# Fitting a nanobody to a VOC domain-containing protein

How does a binder cover oily side chains without stranding the charges and backbone groups beside them? That is the problem at this site on a VOC domain-containing protein from Hyphomicrobiales, where helix, strands and loops mix all three. The structures and binding outcomes here are computed, not measured.

Target: MTLGNHKDAYLTFVQVKERYEGLTYHRCGVGLNHLAFRVEGRDAVDALRAFCLESGIALLYDDRHPFANGGDSHYALYVEDPDRIKVEFVAA

Starting nanobody: QVQLQESGGGLVQAGGSLRLSCAASGSIFNILYMGWYRQAPGKEREFVAAIFPGGGIRYADSVKGRFTISRDNAKNTVYLQMNSLKPEDTAVYYCAVLQIGPDITLYWGQGTQVTVSS

A model of the two together, with the target as the first chain:
Amino acid sequence: MTLGNHKDAYLTFVQVKERYEGLTYHRCGVGLNHLAFRVEGRDAVDALRAFCLESGIALLYDDRHPFANGGDSHYALYVEDPDRIKVEFVAA
Amino acid sequence: QVQLQESGGGLVQAGGSLRLSCAASGSIFNILYMGWYRQAPGKEREFVAAIFPGGGIRYADSVKGRFTISRDNAKNTVYLQMNSLKPEDTAVYYCAVLQIGPDITLYWGQGTQVTVSS
């Protein structure tokens, strides 16, 4: 599965191969820390948070939402997918 | 735009099975989430199951062990295999897709009726 930005970059998600199924991922180890997507405005972040709550998607740092990281102008939602990949949606 | 078409609903006796499909078409790109929801008469819409880009899957507790979500990426289609159906599973089932583009857009299908008779 692929996500892209229309021009220059895309992300590819690949099913783990059998010989590597015993390896674990942790975002605080060496490797990817998280993915971030810019969204249009604070209202979009709020709507996405409501949808994630309805969907049982794990929220991260929600006790400090919407300014969990990056200061009081960094309006963002942080979530975790089933493989514990951290995903950020930040208001532009 | 993304168009979602559900199919596979119908009337089934308790203990029976149905397989729902949701085919996505149109401008398919940057799909972060594909999921199933349901709404029974007089109740709020509730989450049923979802599949994420990396293949991760979530289920509502009420359907774990009975329902299985899967996808066919080549066809941009998500499936919901529903086994051991109960009358309380009676609802309109909706497909939802979250797309990241210039805006965040949540698309919903028209719904397919599932009726489980006792």

Numbering is sequential along each chain rather than by an antibody scheme. Every substitution is in the binder, mostly within its binding loops, CDR1, CDR2 and CDR3, and each variant is compared with the running best, initially the starting nanobody.

## Variant 1

Problem: Is Phe29→Gln/Pro53→Trp/Leu98→Ile, spanning all three CDRs, a threat to binding?

Solution: No, predicted binding improves, and this becomes the running best. Pro53 lies against target Met1 and Phe13, whereas Trp53 reaches target Val79, Glu80, Asp81, Ile85 and Val87 and hydrogen-bonds to the Ile85 backbone. Binder Gly54 gains a backbone hydrogen bond to target Asp81. Position 98 shifts from target Leu48 to Phe51, position 29 gives up target His6, and binder Tyr37 leaves target Glu54. The broad indole ring is a plausible contributor, but the substitutions' effects cannot be separated.

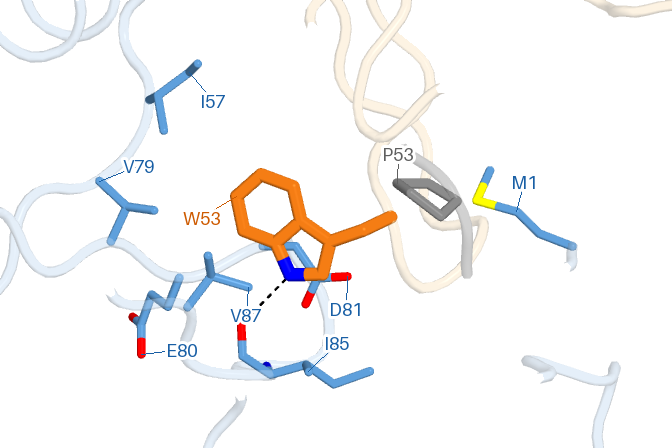
Pro53→Trp near target Val79, Asp81, Ile85 and Val87, with the old side chain gray, the new one orange and target residues blue. Only one of the repeated predictions is pictured each time, with dashes for its possible hydrogen bonds; only those that persist from model to model count as bonds in the text.

## Variant 2

Problem: Does the nanobody bind better with Asp103→Ile in CDR3?

Solution: No, predicted binding is about the same, so Asp103 stays. Both side chains rest against target Glu40, and isoleucine removes a close pairing of negative charges. Binder Leu32 gains target Phe37, while binder Ile104 loses target Leu48. The repulsion may cost little, or the other shifts may offset its removal.

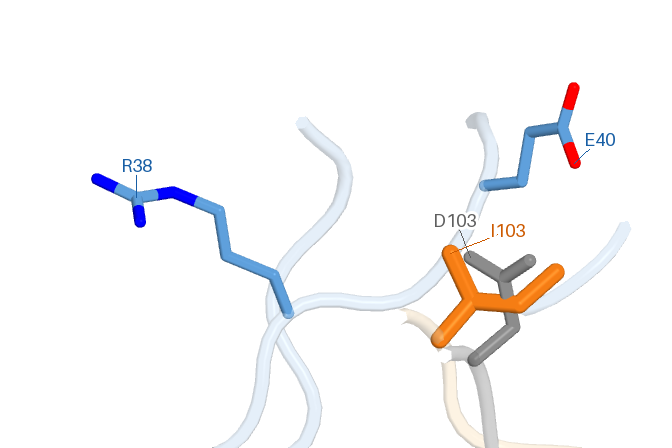
Asp103→Ile beside target Arg38 and Glu40.

## Variant 3

Problem: If Trp53→Arg in CDR2 were the only difference from the running best, would binding stay the same?

Solution: No, it is predicted to fall sharply, and Trp53 stays. The variant cannot be placed reliably on the target. Arginine can donate hydrogen bonds, but its flexible, charged side chain probably cannot replace a flat ring against target Val79, Ile85 and Val87.

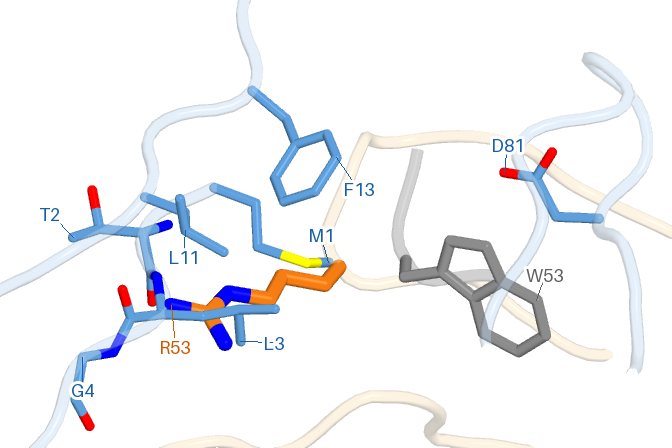
Trp53→Arg laid onto the running best's pose, near target Met1, Leu3, Phe13 and Asp81.

## Variant 4

Problem: Should we worry about Tyr33→Asp/Gly54→Leu in CDR1 and CDR2?

Solution: Yes, predicted binding is far worse, with no dependable pose, and neither substitution is kept. Aspartate puts a charge where Tyr33 covers target Phe51 and Ile57. Leucine adds bulk where the Gly54 backbone bonds to target Asp81. Either could be responsible.

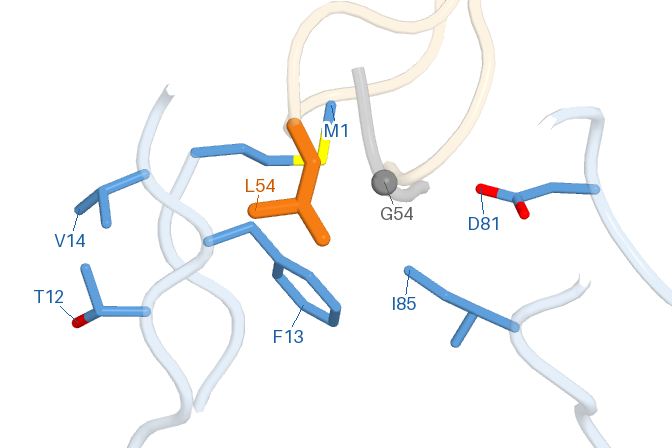
Gly54→Leu laid onto the running best's pose, near target Met1, Phe13, Asp81 and Ile85.

## Variant 5

Problem: Does Phe52→Met in CDR2 strengthen binding?

Solution: No, predicted binding hardly changes, and Phe52 stays. Methionine meets the same target residues, Ile57, Asp81 and Pro82, suggesting that a flexible nonpolar chain can stand in for the ring. New contacts elsewhere, including a hydrogen bond from the binder Pro102 backbone to target Arg38, bring no net gain.

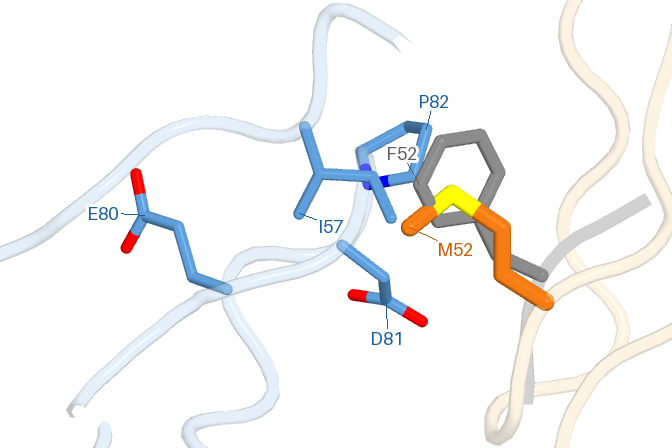
Phe52→Met beside target Ile57, Asp81 and Pro82.

## Variant 6

Problem: With Tyr33→Glu/Ile104→Leu/Leu106→Phe in CDR1 and CDR3, would binding hold steady?

Solution: No, a large drop is predicted, the pose becomes uncertain, and all three are discarded. In the running best, Ile104 sits among target Phe37, Val39, Leu48 and Phe89, while Tyr33 and Leu106 both touch target Phe51. The CDR3 substitutions change shape but stay hydrophobic. Glutamate's charge is the more obvious suspect, though this variant cannot isolate it.

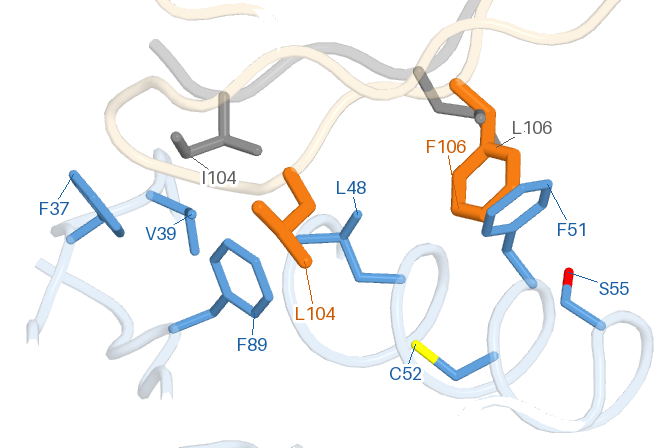
Ile104→Leu/Leu106→Phe laid onto the running best's pose, near target Phe37, Val39, Leu48, Phe51 and Phe89.

## Variant 7

Problem: Might Pro102→Gly in CDR3 spoil binding?

Solution: No, it seems to leave predicted binding alone, and Pro102 stays. Neither residue makes a lasting target contact here, and the loop apparently tolerates glycine's extra flexibility.

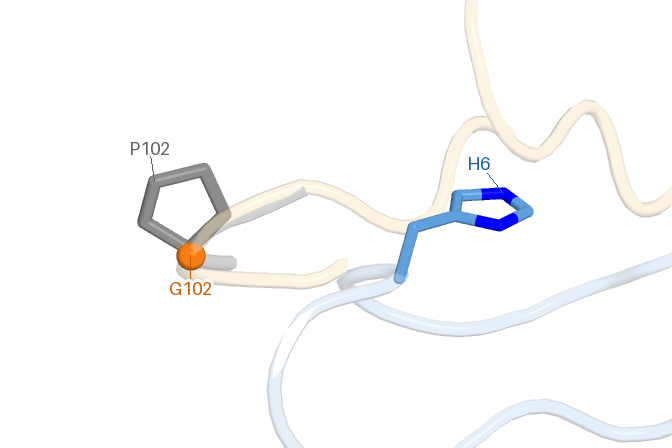
Pro102→Gly with target His6.

## Variant 8

Problem: Is binding better with Phe52→Met/Trp53→Asn/Pro102→Ser in CDR2 and CDR3?

Solution: No, it is predicted to be much worse, with no trustworthy pose, so the running best stands. Met52 is tolerated alone, and Pro102 has no stable contact to lose. Suspicion falls on Asn53, which is probably too small and polar to cover tryptophan's patch, although serine may contribute.

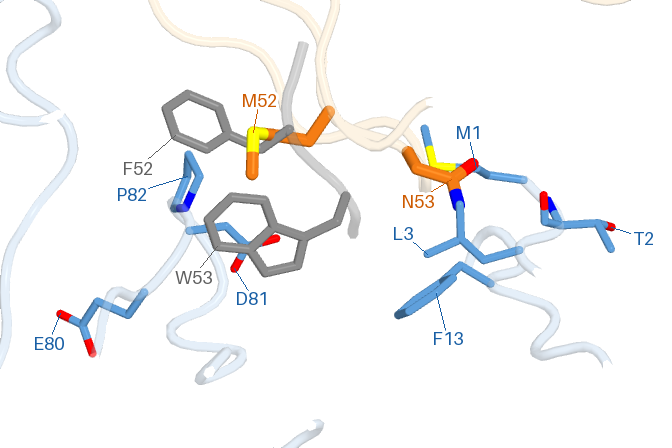
Trp53→Asn/Phe52→Met laid onto the running best's pose, near target Met1, Phe13, Asp81 and Pro82.

## Variant 9

Problem: If Tyr33→Glu in CDR1 were the only change, would binding remain the same?

Solution: No, predicted binding falls steeply, no convincing pose emerges, and Tyr33 stays. A carboxylate is costly to strip of water and probably a poor partner for target Phe51 and Ile57. This substitution alone could account for variant 6, leaving its other two unjudged.

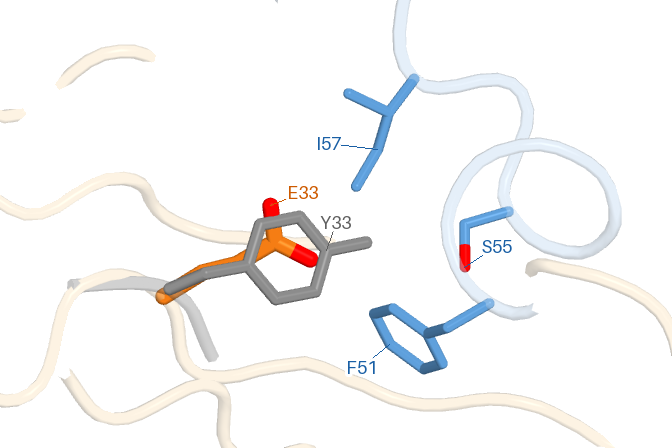
Tyr33→Glu laid onto the running best's pose, near target Phe51, Ser55 and Ile57.

## Variant 10

Problem: Does Ile57→Leu in the binder's CDR2 put binding at risk?

Solution: No, predicted binding is essentially unchanged, and isoleucine stays. Both isomers only graze target Pro82, so their difference in branching probably matters little.

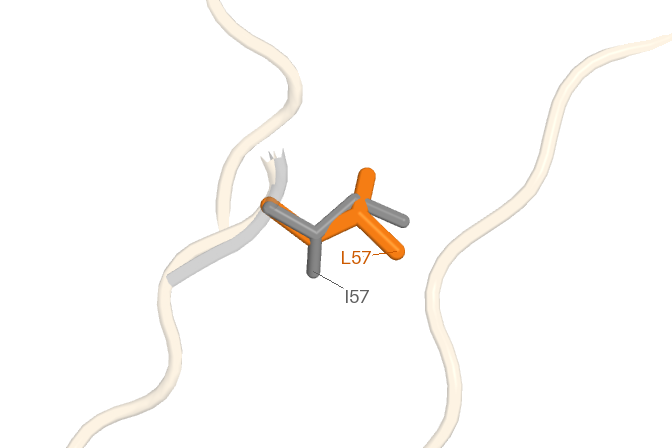
Binder Ile57→Leu, with no target residue close enough to draw.

## Variant 11

Problem: Does the nanobody bind better with Tyr33→Arg/Ile104→Thr in CDR1 and CDR3?

Solution: No, predicted binding is far worse, without a reliable pose, and the pair is dropped. Arginine brings a positive charge to target Phe51 and Ile57, while threonine puts a smaller, more polar group near target Phe37 and Phe89. Given variant 9, losing Tyr33 may suffice, so this says little about threonine.

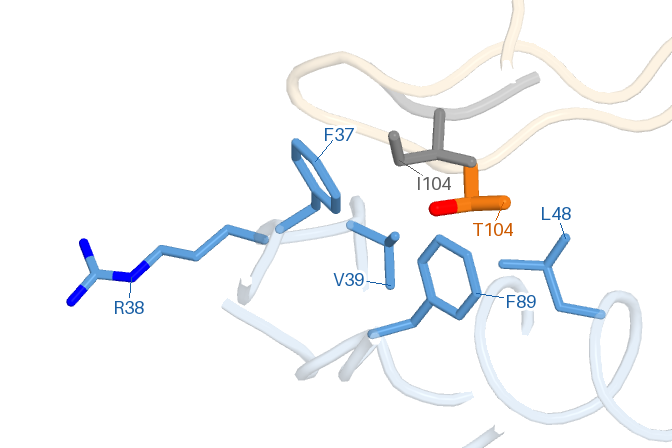
Ile104→Thr laid onto the running best's pose, near target Phe37, Arg38, Val39 and Phe89.

## Variant 12

Problem: Would Asn30→Gly/Phe52→Tyr in CDR1 and CDR2 leave binding as it is?

Solution: No, predicted binding increases, making this the running best. Gly30 merely brushes target Gly4, giving up asparagine's backbone hydrogen bond there and its contact with target Leu3. Tyr52 keeps target Ile57, Asp81 and Pro82. Binder Leu32 gains target Phe37, and binder Ile98 gains target Leu48. The loops may settle more snugly, but neither substitution can be credited alone.

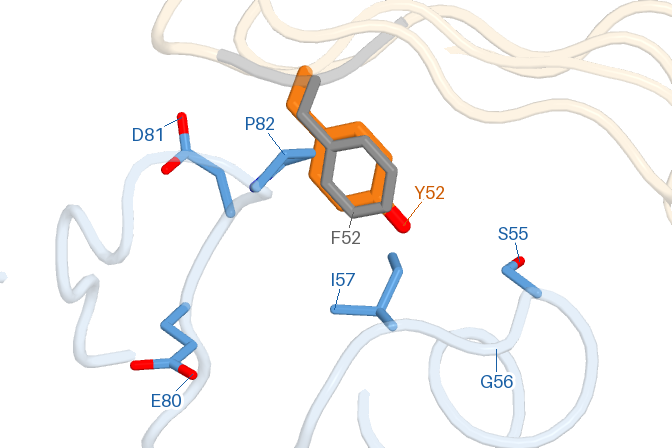
Phe52→Tyr beside target Gly56, Ile57, Asp81 and Pro82.

## Variant 13

Problem: Is Leu32→Ile in CDR1 cause for concern?

Solution: Yes, predicted binding worsens greatly, the pose is in doubt, and Leu32 stays. Leucine fits against target Phe37 and Phe89. Isoleucine is similarly oily but branches nearer the backbone, which may shorten its reach or disturb the loop.

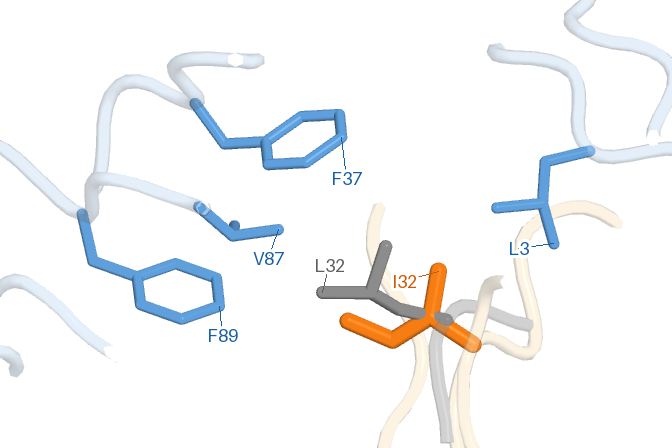
Leu32→Ile beside target Leu3, Phe37, Val87 and Phe89.

## Variant 14

Problem: Does Tyr52→Ile in CDR2 improve binding?

Solution: No, it is predicted to be far weaker, with no credible pose, so Tyr52 stays. Phenylalanine, methionine and tyrosine all span target Ile57, Asp81 and Pro82. Isoleucine is shorter and branched at its first side-chain carbon, suggesting that reach and shape matter beyond hydrophobicity.

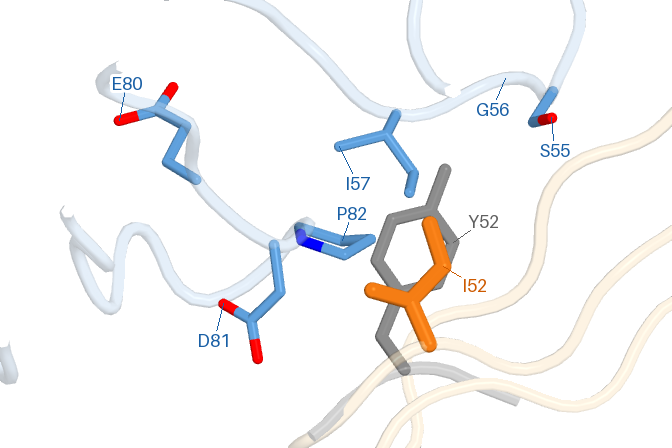
Tyr52→Ile beside target Ile57, Asp81 and Pro82.

## Variant 15

Problem: If Ile100→Pro in CDR3 were the sole difference, would binding be unchanged?

Solution: No, a steep decline is predicted, the placement is unreliable, and Ile100 stays. Isoleucine lies against target Leu3 and Phe37. Proline offers less reach and restricts the backbone, so it may both lose that packing and reshape CDR3.

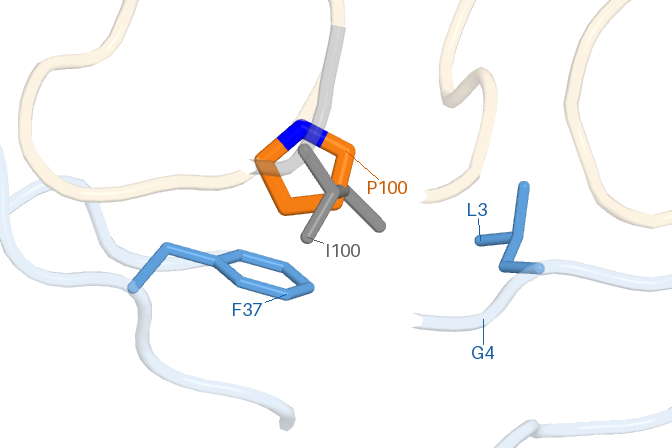
Ile100→Pro laid onto the running best's pose, near target Leu3, Gly4 and Phe37.

## Variant 16

Problem: Could Tyr33→His in CDR1 wreck binding?

Solution: Yes, predicted binding is much worse, no firm pose is found, and Tyr33 stays. Histidine is aromatic but smaller and more polar. Together with the charged replacements, it suggests that target Phe51 and Ile57 need a large, mostly nonpolar ring.

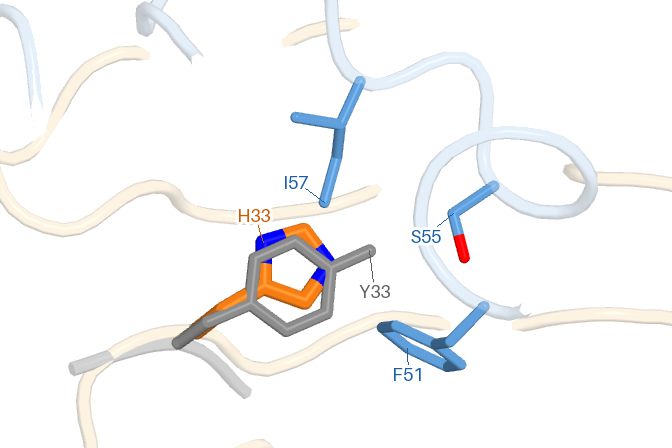
Tyr33→His beside target Phe51, Ser55 and Ile57.

## Variant 17

Problem: Is binding stronger with Pro102→Leu in CDR3?

Solution: No, it is predicted to be far weaker, with an uncertain pose, and Pro102 stays. Contacts do not explain this, since proline has no steady target partner in the running best. Because glycine is tolerated earlier, the loop may need a residue suited to turns.

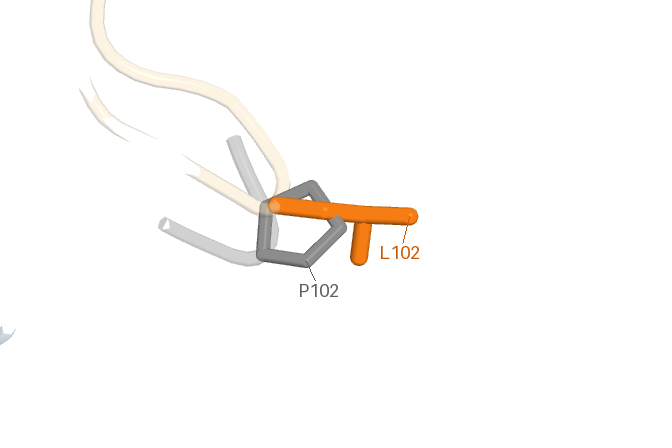
Pro102→Leu, with no target residue near enough to draw.

## Variant 18

Problem: With only Leu106→Glu in CDR3, would binding remain the same?

Solution: No, predicted binding drops sharply, no pose is dependable, and Leu106 stays. Leucine helps cover target Phe51. As at position 33, a carboxylate against that ring probably loses hydration without gaining a partner.

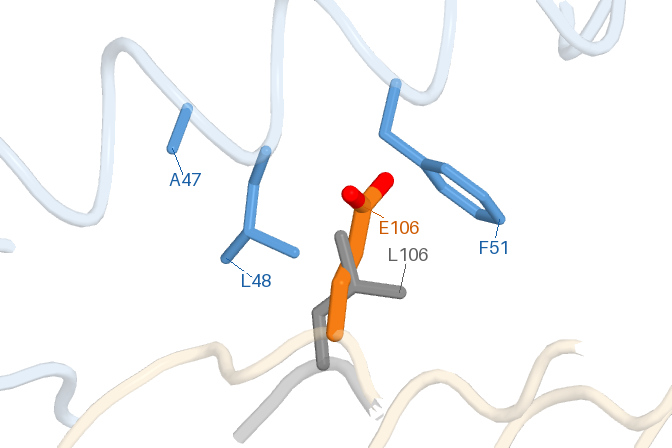
Leu106→Glu laid onto the running best's pose, near target Ala47, Leu48 and Phe51.

## Variant 19

Problem: Should we worry about Ile104→Thr alone in CDR3?

Solution: No, it is predicted to enhance binding and becomes the running best. Threonine gives up target Val39, keeps Phe37 and Phe89, and gains a backbone-to-backbone hydrogen bond with target Arg38. Binder Ile98 adds target Phe89, and binder Tyr37 regains target Glu54. The smaller side chain may let the backbones approach. This also points to Arg33 as the problem in variant 11, although the surrounding sequence differs.

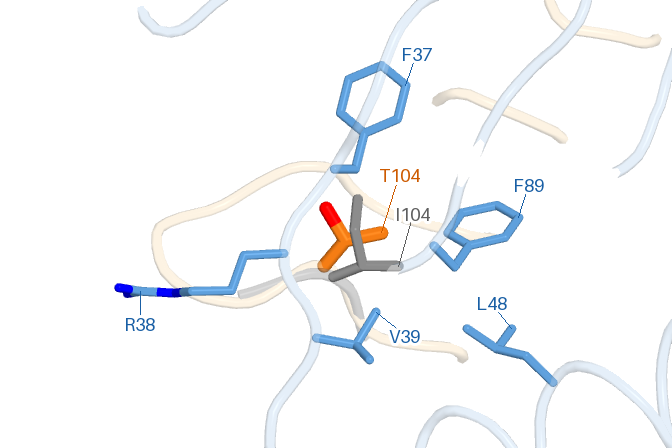
Ile104→Thr beside target Phe37, Arg38, Val39 and Phe89.

## The overall best

Variant 19 is the best design, carrying Phe29→Gln/Asn30→Gly/Phe52→Tyr/Pro53→Trp/Leu98→Ile/Ile104→Thr. It is predicted to bind far better than the starting nanobody, although confidence in its modelled interface is only moderate.

Final nanobody: QVQLQESGGGLVQAGGSLRLSCAASGSIQGILYMGWYRQAPGKEREFVAAIYWGGGIRYADSVKGRFTISRDNAKNTVYLQMNSLKPEDTAVYYCAVIQIGPDTTLYWGQGTQVTVSS

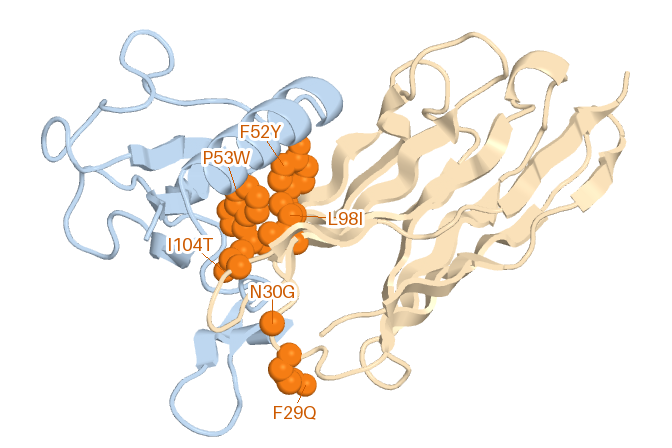
The final complex, with the target pale blue, the binder pale orange and side chains that differ from the start as orange spheres.

## What this target wants from a binder

The predictions favor closely fitted hydrophobic cover in three areas. Around target Phe51, they favor a large ring at binder position 33 and nonpolar neighbors such as Ile98 and Leu106. Around target Leu3, Phe37 and Phe89, they favor Leu32 and Ile100, with the smaller Thr104 allowing a backbone bond to target Arg38. Along target Val79 to Val87, they favor tryptophan at binder position 53 and an aromatic or long, flexible nonpolar residue at 52.

Polar contacts complete the modelled interface: binder Tyr37 with target Ser55, binder Arg45 with target Glu54, binder Arg58 with the target Gly56 backbone, and binder Asp103 with target Arg38. Their individual value is not established.

The predictions disfavor charge at binder positions 33, 53 and 106, histidine at 33, isoleucine at 32 or 52, proline at 100 and leucine at 102. Against this target, even a swap between two hydrophobic residues needs the right shape.